The target is a protein of the gamma-glutamyl-gamma-aminobutyrate hydrolase family from Bacillota, and the chain shown may be a single domain of it. The site is a patch of strands and loops that mixes nonpolar and charged side chains, and the binder is a 115-residue nanobody.

Target sequence: MTVRIGITCNRVGYENRLSLAYVRAVAAAGAAPLLLPVCRQKGLYRQMLKAVDALLLSGGGDLDAYHFGEEAAPTQGVVQPDRDSMELALVRAALQSKMPLLGICRGAQVLAVAAGGSLYQDLTGRAKVQHQQQAPRNYPIHSVSVSRASLLYRITGARSFRVNSFHHQAIRMPGDGMIVSAVAADGVIEAVELPGPGFALGVQWHPEWLAQDCRHAAAIFAAFSQAAECYRRRKRR

Starting nanobody: QLQLVESGGGLVQAGGSMRLSCAASRNIIDYIVGWHRQAPGKQRELVAKTLRDVTDYADSVKGRFTISRDNTKNTVYLQMNSLKVEDTAVYYCAARNLFGPPTYWGQGTQVTVSS

Computed backbone of the complex, before any changes:
């Protein structure tokens, strides 16, 4: 039976929306994508997670600074409070059950904050590499360096590769027990993970736009799908 | 492997100031370095931490305590101002490599705030 990957949605007005790039990347990895709509009813979150074998946190707007103990700076962009609250709760529940987790862009930041980390609210004046690219979404714009001790290294087999970038917030302090698995040339954190027997990885770039043409991006989704298969087998036993 | 030695503790009157030092045996630029404290009968709690130019503080010490680092001396400082009796504890320095475990701990230094 095909593994099911739950993908969180952006809320635009009164609609739930998700880029088809996530759907294509998950399907290409042999998994069934299931959209998890923004939902205020906390009592439903366990049932939503029971329907899936892994959780993918999609990109989007800003995470409200109040979730990491700060007042919002004037540079804070669009915030979706119900999405923030839901995703933080889903991540914590998934970590407790050791459900595979992949966070992409905003999703990596949600993963870090759920684990007790914090963000730079804005990179203006801090970053020395372009992190809000003007090139097309599927064009890699900057390099990342990958830690040899990381799950990301085991997945990609590479110590360095180029990635796309569409973010003005970034992880400032990784969460409790998290390690940094990749950095940009200017020291901006580009990947974090929880060590151990699970799969909990956050990447700051958008591998869903790279998966068709970049080996390292395809490998991330393949490894995530395999982790989902292992989790599903544990549940059925 | 990484050794941490705290110093600067002692007795101080409420409202006073004190500076703690944590000297590391090697370069700490890629370490999250923090101060923790443990009062008698209580759990150890984070007070402040730093990674490069980033600092975070527990709510109970915000505005009173300042963490700083001098990478040329491999040393992290905790400046404690407006001390209260409830700040009385053993203060521990801890350091964790950004890219992986383990966490290293110092032996602790006693801070006692008298009324």
């Amino acid at each position: 039976m095909t593994v099911r990957i739950g993908i969180t949605c952006n809320r635009v007005g009164y609609e739930n929306r998700l880029s088809l790039a996530y759907v294509r990347a998950v399907a290409a990895a042999g998994a069934a994508p299931l959209l998890l709509p923004v939902c205020r009813q906390k009592g439903l979150y366990r049932q939503m997670l029971k329907a899936v074998d892994a959780l993918l946190l999609s990109g989007g707007g800003d995470l409200d600074a109040y979730h990491f103990g700060e007042e919002a700076a004037p540079t804070q962009g669009v915030v979706q409070p119900d999405r923030d609250s839901m995703e933080l709760a889903l991540v914590r529940a998934a970590l407790q059950s050791k459900m595979p987790l992949l966070g992409i862009c905003r999703g990596a930041q949600v993963l870090a904050v759920a684990a007790g980390g914090s963000l730079y609210q804005d990179l203006t004046g801090r970053a020395k590499v372009q992190h809000q690219q003007q090139a097309p979404r599927n064009y890699p714009i900057h390099s990342v360096s990958v830690s040899r001790a990381s799950l990301l290294y085991r997945i990609t087999g590479a110590r360095s590769f180029r990635v796309n970038s569409f973010h003005h917030q970034a992880i400032r302090m990784p969460g409790d027990g998290m390690i940094v698995s990749a950095v940009a040339a200017d020291g901006v954190i580009e990947a974090v993970e929880l060590p151990g027997p699970g799969f909990a990885l956050g990447v700051q770039w958008h591998p869903e736009w790279l998966a068709q043409d970049c080996r390292h991006a395809a490998a991330i989704f393949a490894a995530f799908s395999q982790a989902a298969e292992c989790y599903r087998r544990r549940k059925r036993r | 492997q990484l050794q941490l030695v705290e110093s600067g503790g002692g007795l101080v009157q409420a409202g006073g100031s004190m500076r703690l030092s944590c000297a590391a045996s090697r370069n700490i630029i890629d370490y999250i370095v923090g101060w923790h404290r443990q009062a008698p009968g209580k759990q150890r709690e984070l007070v402040a931490k730093t990674l490069r130019d980033v600092t975070d503080y527990a709510d109970s010490v915000k505005g009173r305590f300042t963490i700083s680092r001098d990478n040329t001396k491999n040393t992290v400082y905790l400046q404690m101002n407006s001390l209260k009796v409830e700040d009385t504890a053993v203060y521990y320095c801890a350091a964790r490599n950004l890219f992986g475990p383990p966490t290293y701990w110092g032996q602790g230094t006693q801070v006692t705030v008298s009324s």

Numbering runs sequentially along each chain and follows no antibody scheme. The target's strands contribute Y120, R172, M173, I179, V180 and V183 to the site, while its loops add residues such as R126, S147, P174, M178 and P195. All structures and binding effects described here are computed predictions, not measurements. Each variant is made from, and compared with, the best design so far, called the reference.

## Variant 1: I32T, F99I and G100S

Binder I32, in CDR1, rests against target M173 and P174. In CDR3, F99 lies against target S147 and V180, and G100 grazes target I179. What happens when I32T, F99I and G100S are made together?

The variant is predicted to bind more weakly, and its placement on the target is uncertain. Losing nonpolar surface at positions 32 and 99 may be responsible, but the three effects cannot be separated.

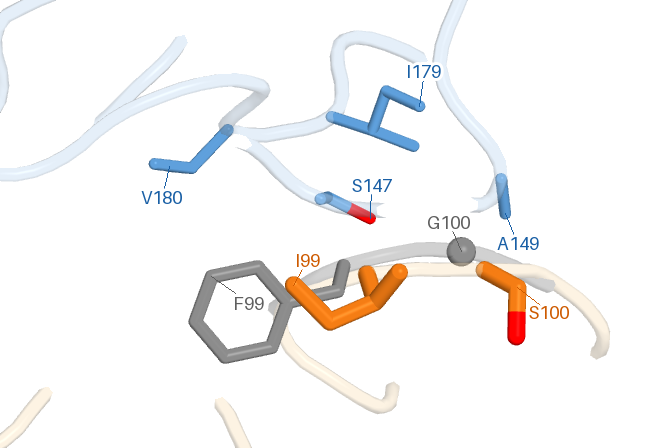
F99I and G100S are laid onto the reference pose near target S147, I179 and V180, with old side chains in gray, new ones in orange and target residues in blue. These views use one predicted model apiece and draw its polar contacts as dashes; some don't hold up in repeat predictions, and the text doesn't count them.

## Variant 2: V54Q

In the binder's CDR2, V54 sits against target Y120 and R172. How does V54Q affect binding?

This mutation is predicted to be harmful. No reliable binding geometry emerges, but a longer, polar side chain plausibly fits poorly in the space that valine occupies.

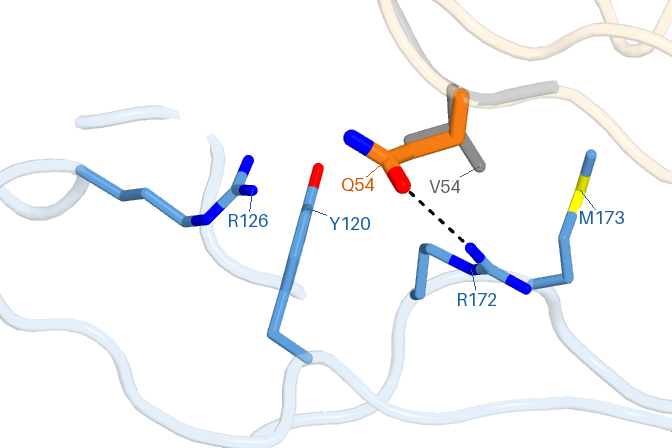
V54Q is shown with target Y120, R126, R172 and M173.

## Variant 3: D53S and R96N

Binder D53, in CDR2, only brushes target Y120 and R126, while R96, in CDR3, hydrogen-bonds to the backbone of target M178. What follows from D53S with R96N?

The modelled interaction gets weaker, and the new contacts cannot be assigned. Asparagine may be too short to reach the backbone as arginine does, though removing a negative charge near target R126 could also matter.

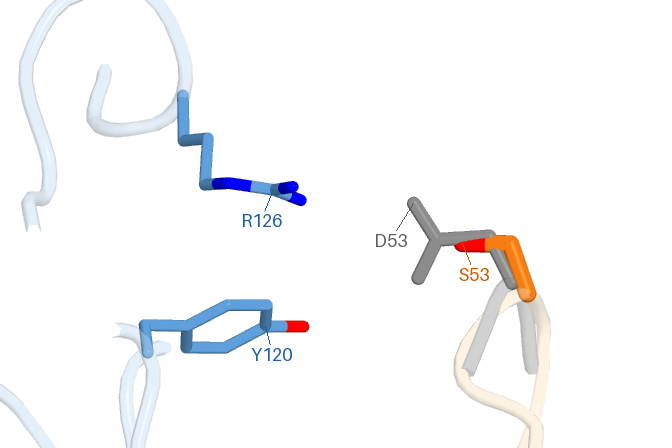
D53S is overlaid on the reference pose beside target Y120 and R126.

## Variant 4: L51E and L98V

Binder L51, in CDR2, leans on target M173. In CDR3, L98 touches target V180, and their backbones share a hydrogen bond. How does the nanobody fare with L51E and L98V?

It is expected to be a weaker binder, with no dependable position on the target. A charge beside methionine and a shorter side chain at 98 could each cost nonpolar contact, but neither is tested alone.

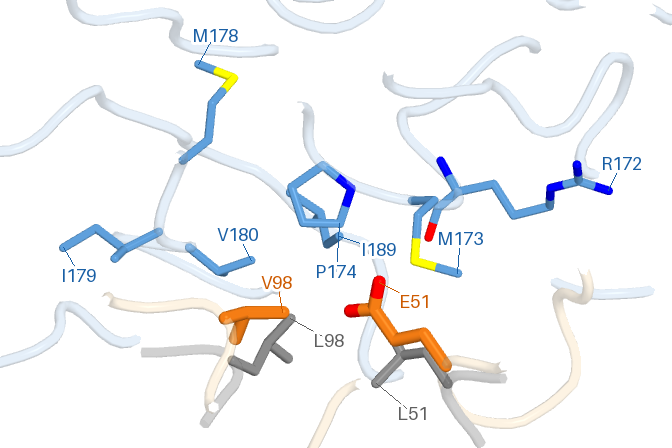
L51E and L98V are placed on the reference pose, with target residues including M173, P174 and V180.

## Variant 5: L98P and G100S

Binder L98 meets target V180 through both backbone and side chain, and binder G100 lies at the edge of target I179. What do L98P and G100S do?

Together they are predicted to be harmful, and the arrangement of the complex is unclear. Proline lacks an amide hydrogen and restricts the backbone, so it may disrupt the pairing with V180. A contribution from G100S cannot be excluded.

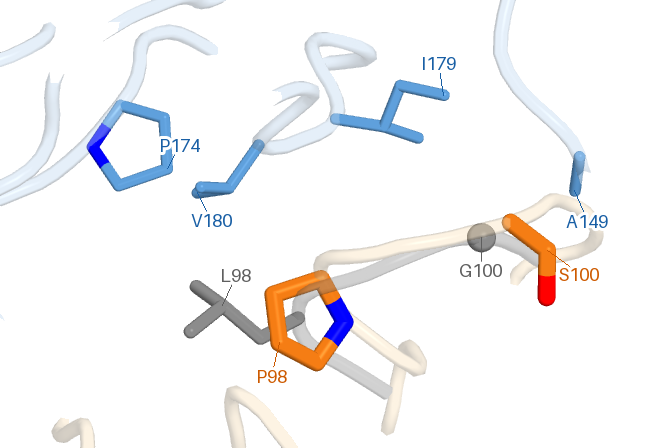
L98P and G100S appear with target A149, P174, I179 and V180.

## Variant 6: K49S

Binder K49, in CDR2, lies along target M173. What is the effect of K49S?

The variant is predicted to bind worse and cannot be placed with confidence. Lysine's long hydrocarbon stem probably covers the methionine in a way that serine cannot.

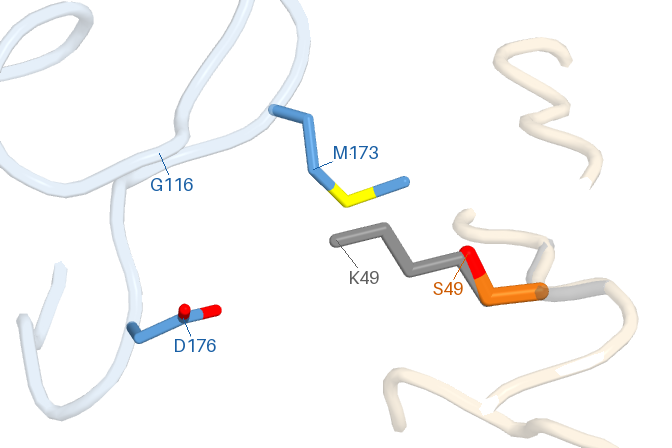
K49S is superimposed on the reference pose near target G116, M173 and D176.

## Variant 7: F99Y

The ring of binder F99 contacts target S147 and V180. What comes of adding a hydroxyl through F99Y?

The mutation is predicted to be harmless, with binding about unchanged, so the starting design remains the reference. Y99 lies against target V180 and V183, while binder V54 loses its contact with target Y120. The surface here seems to accept either aromatic ring.

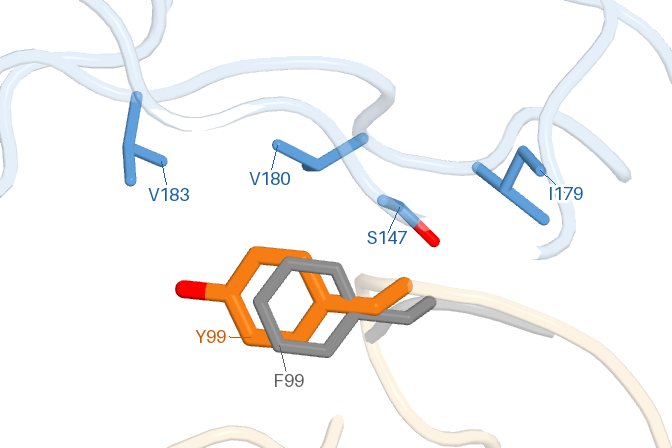
F99Y is shown with target S147, I179, V180 and V183.

## Variant 8: L98M

Binder L98 rests on target V180 and pairs with its backbone. How does L98M compare?

This variant is predicted to bind much more tightly and becomes the reference. M98 keeps both interactions with V180. Over in CDR2, binder D53 gains a hydrogen bond to target Y120 and a salt bridge with target R126. The contacts at 98 do not explain the gain by themselves, but flexible, unbranched methionine may let the whole nanobody settle more favorably.

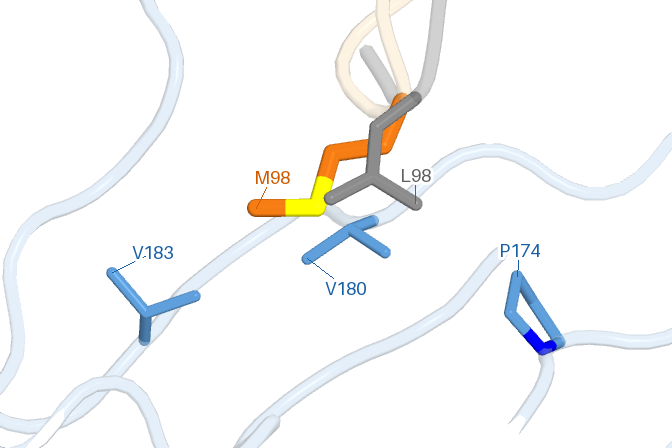
L98M is shown with target P174, V180 and V183.

## Variant 9: V54A, F99Y and G100S

In the new reference, binder V54 touches target Y120, R172 and M173. Binder F99 meets target S147, V180 and V183, and binder G100 skims target I179. What results from V54A, F99Y and G100S?

The modelled interaction gets stronger, and all three mutations join M98 in the reference. A54 retains the contact with R172 and Y99 the one with V180, while S100 still only skims I179. Elsewhere, binder I32 picks up contact with target P174, binder P101 meets target P195, and binder D56 forms a salt bridge with target R172. A smaller residue at 54 may give CDR2 room to adjust, but no single mutation can take the credit.

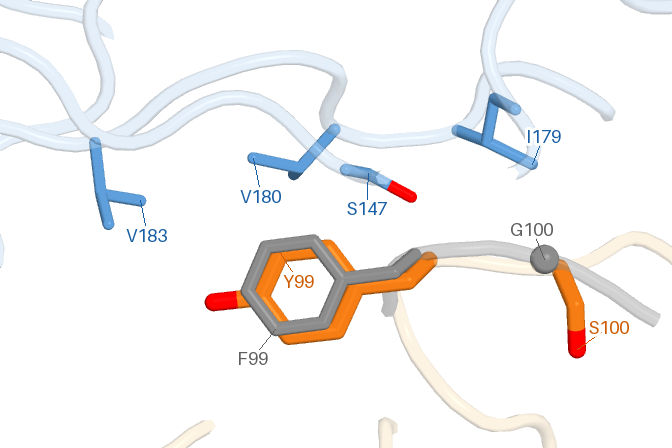
F99Y and G100S appear beside target S147, I179, V180 and V183.

## Variant 10: R96W

Binder R96 donates a hydrogen bond to the backbone of target M178. What does R96W do?

The nanobody is expected to be a far weaker binder, and no trustworthy model of the complex results. A rigid, bulky indole probably cannot reproduce the reach and hydrogen bonding of arginine.

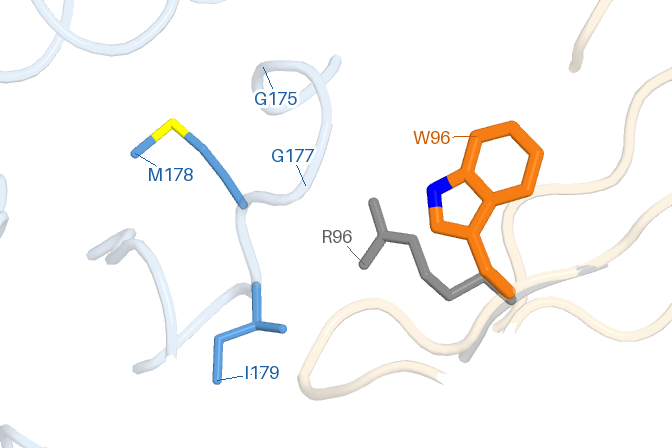
R96W is laid onto the reference pose near target G175, G177, M178 and I179.

## Variant 11: Y99F and P101T

In the binder's CDR3, Y99 sits against target V180 and P101 against target P195. How do Y99F and P101T change binding?

The pair is predicted to be helpful, and this variant becomes the reference. The restored F99 contacts target S147, V180 and V183, and T101 stays against P195. The ring's broader contact may help, as may freeing the backbone from proline. The two rings perform alike in variant 7, which hints at a role for P101T, but that comparison uses a different background.

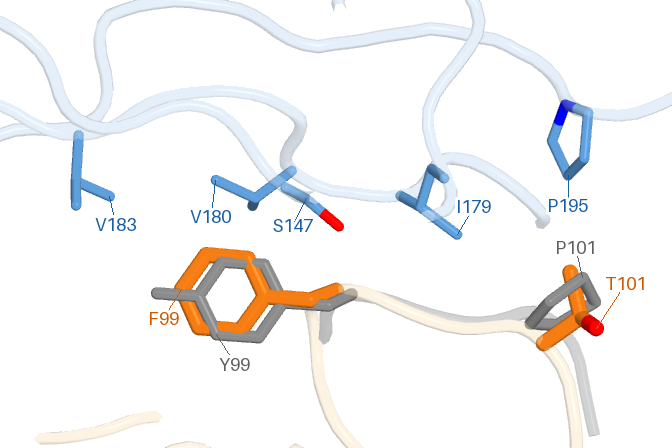
Y99F and P101T are shown with target S147, V180, V183 and P195.

## Variant 12: R96T

Binder R96 still reaches the backbone of target M178. How does the design fare with R96T?

It is predicted to bind more weakly. T96 makes no consistent contact with the target, which suggests that a polar group is of little use here without the length to span the gap.

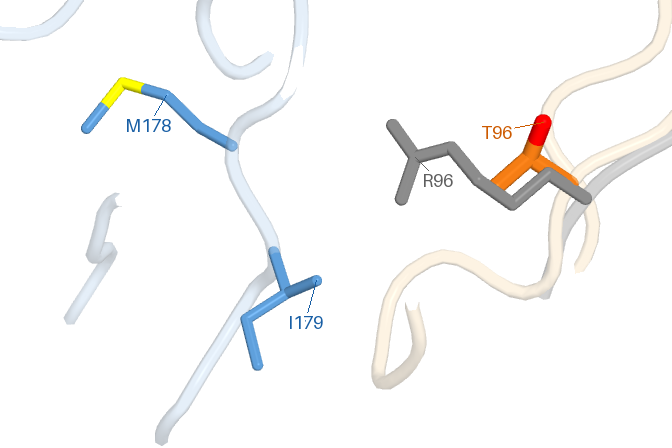
R96T is shown beside target M178 and I179.

## Variant 13: R96W and S100F

Binder R96 hydrogen-bonds to target M178, and binder S100 makes glancing contact with target I179. What happens when R96W is combined with S100F?

The modelled interaction gets much weaker. W96 only brushes target G177, M178 and I179, while F100 settles against target A149. Given variant 10, losing arginine is the likely cause, and the new contact evidently does not compensate.

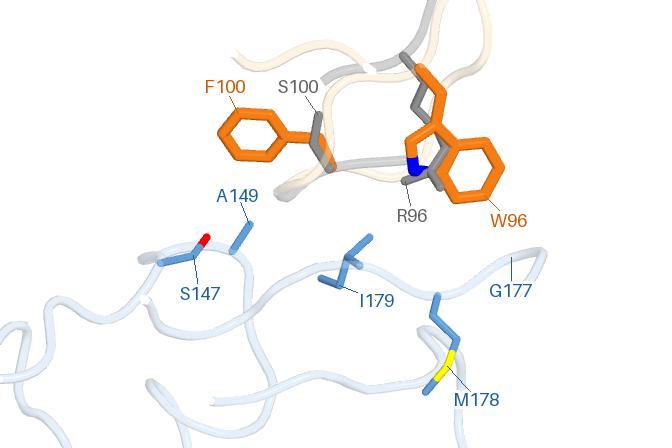
R96W and S100F appear with target A149, G177, M178 and I179.

## Variant 14: D53I and F99V

Binder D53 has a hydrogen bond to target Y120 and a salt bridge with target R126. Binder F99 spans target S147, V180 and V183. What is the effect of D53I with F99V?

The variant is predicted to bind far worse. I53 loses both polar interactions and hardly reaches Y120 or R126, while V99 keeps only S147. Both losses probably matter, although their shares are unknown.

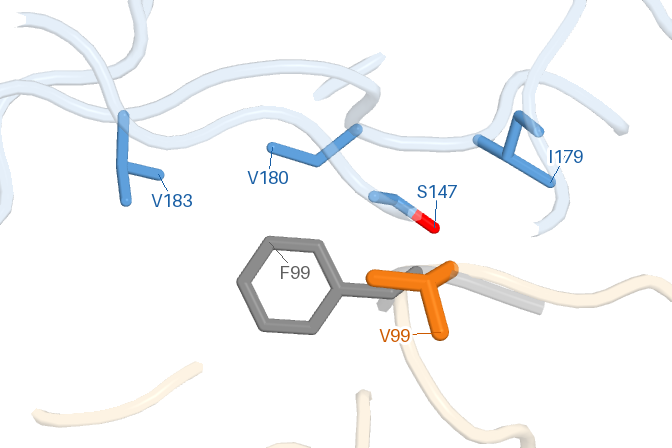
F99V is shown with target S147, I179, V180 and V183.

## The best design and what the target favors

Variant 11 is the best of the series and is predicted to bind much more tightly than the start. It carries V54A, L98M, G100S and P101T.

Its sequence: QLQLVESGGGLVQAGGSMRLSCAASRNIIDYIVGWHRQAPGKQRELVAKTLRDATDYADSVKGRFTISRDNTKNTVYLQMNSLKVEDTAVYYCAARNMFSTPTYWGQGTQVTVSS

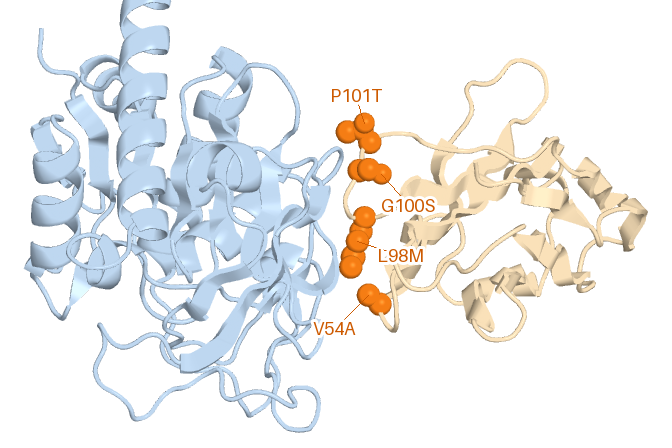
The whole complex shows the target in pale blue and the binder in pale orange, with side chains that differ from the start as orange spheres.

In this confidently modelled interface, CDR2 and CDR3 make most of the contacts, with CDR1 adding I32 against target P174. In CDR3, the predictions favor arginine at 96 to reach the backbone of target M178, methionine at 98 to pair with and cover target V180, and an aromatic ring at 99 over target V180 and V183. Binder S100 and T101 are supported only as parts of combinations.

In CDR2, the predictions favor lysine at 49, which lies along target M173 and, in the best design, forms a salt bridge with target D176. Binder L51 also covers M173, and binder R52 hydrogen-bonds to the backbone of target G187, though position 52 is never varied. Combined mutations suggest keeping 51 nonpolar, 53 acidic for target Y120 and R126, and 54 small beside target R172.

The predictions argue most directly against tryptophan or threonine at binder position 96, serine at 49 and glutamine at 54. With less certainty, because these mutations come in groups, they also disfavor proline or valine at 98, an aliphatic residue at 99, threonine at 32, a negative charge at 51 and the loss of aspartate at 53.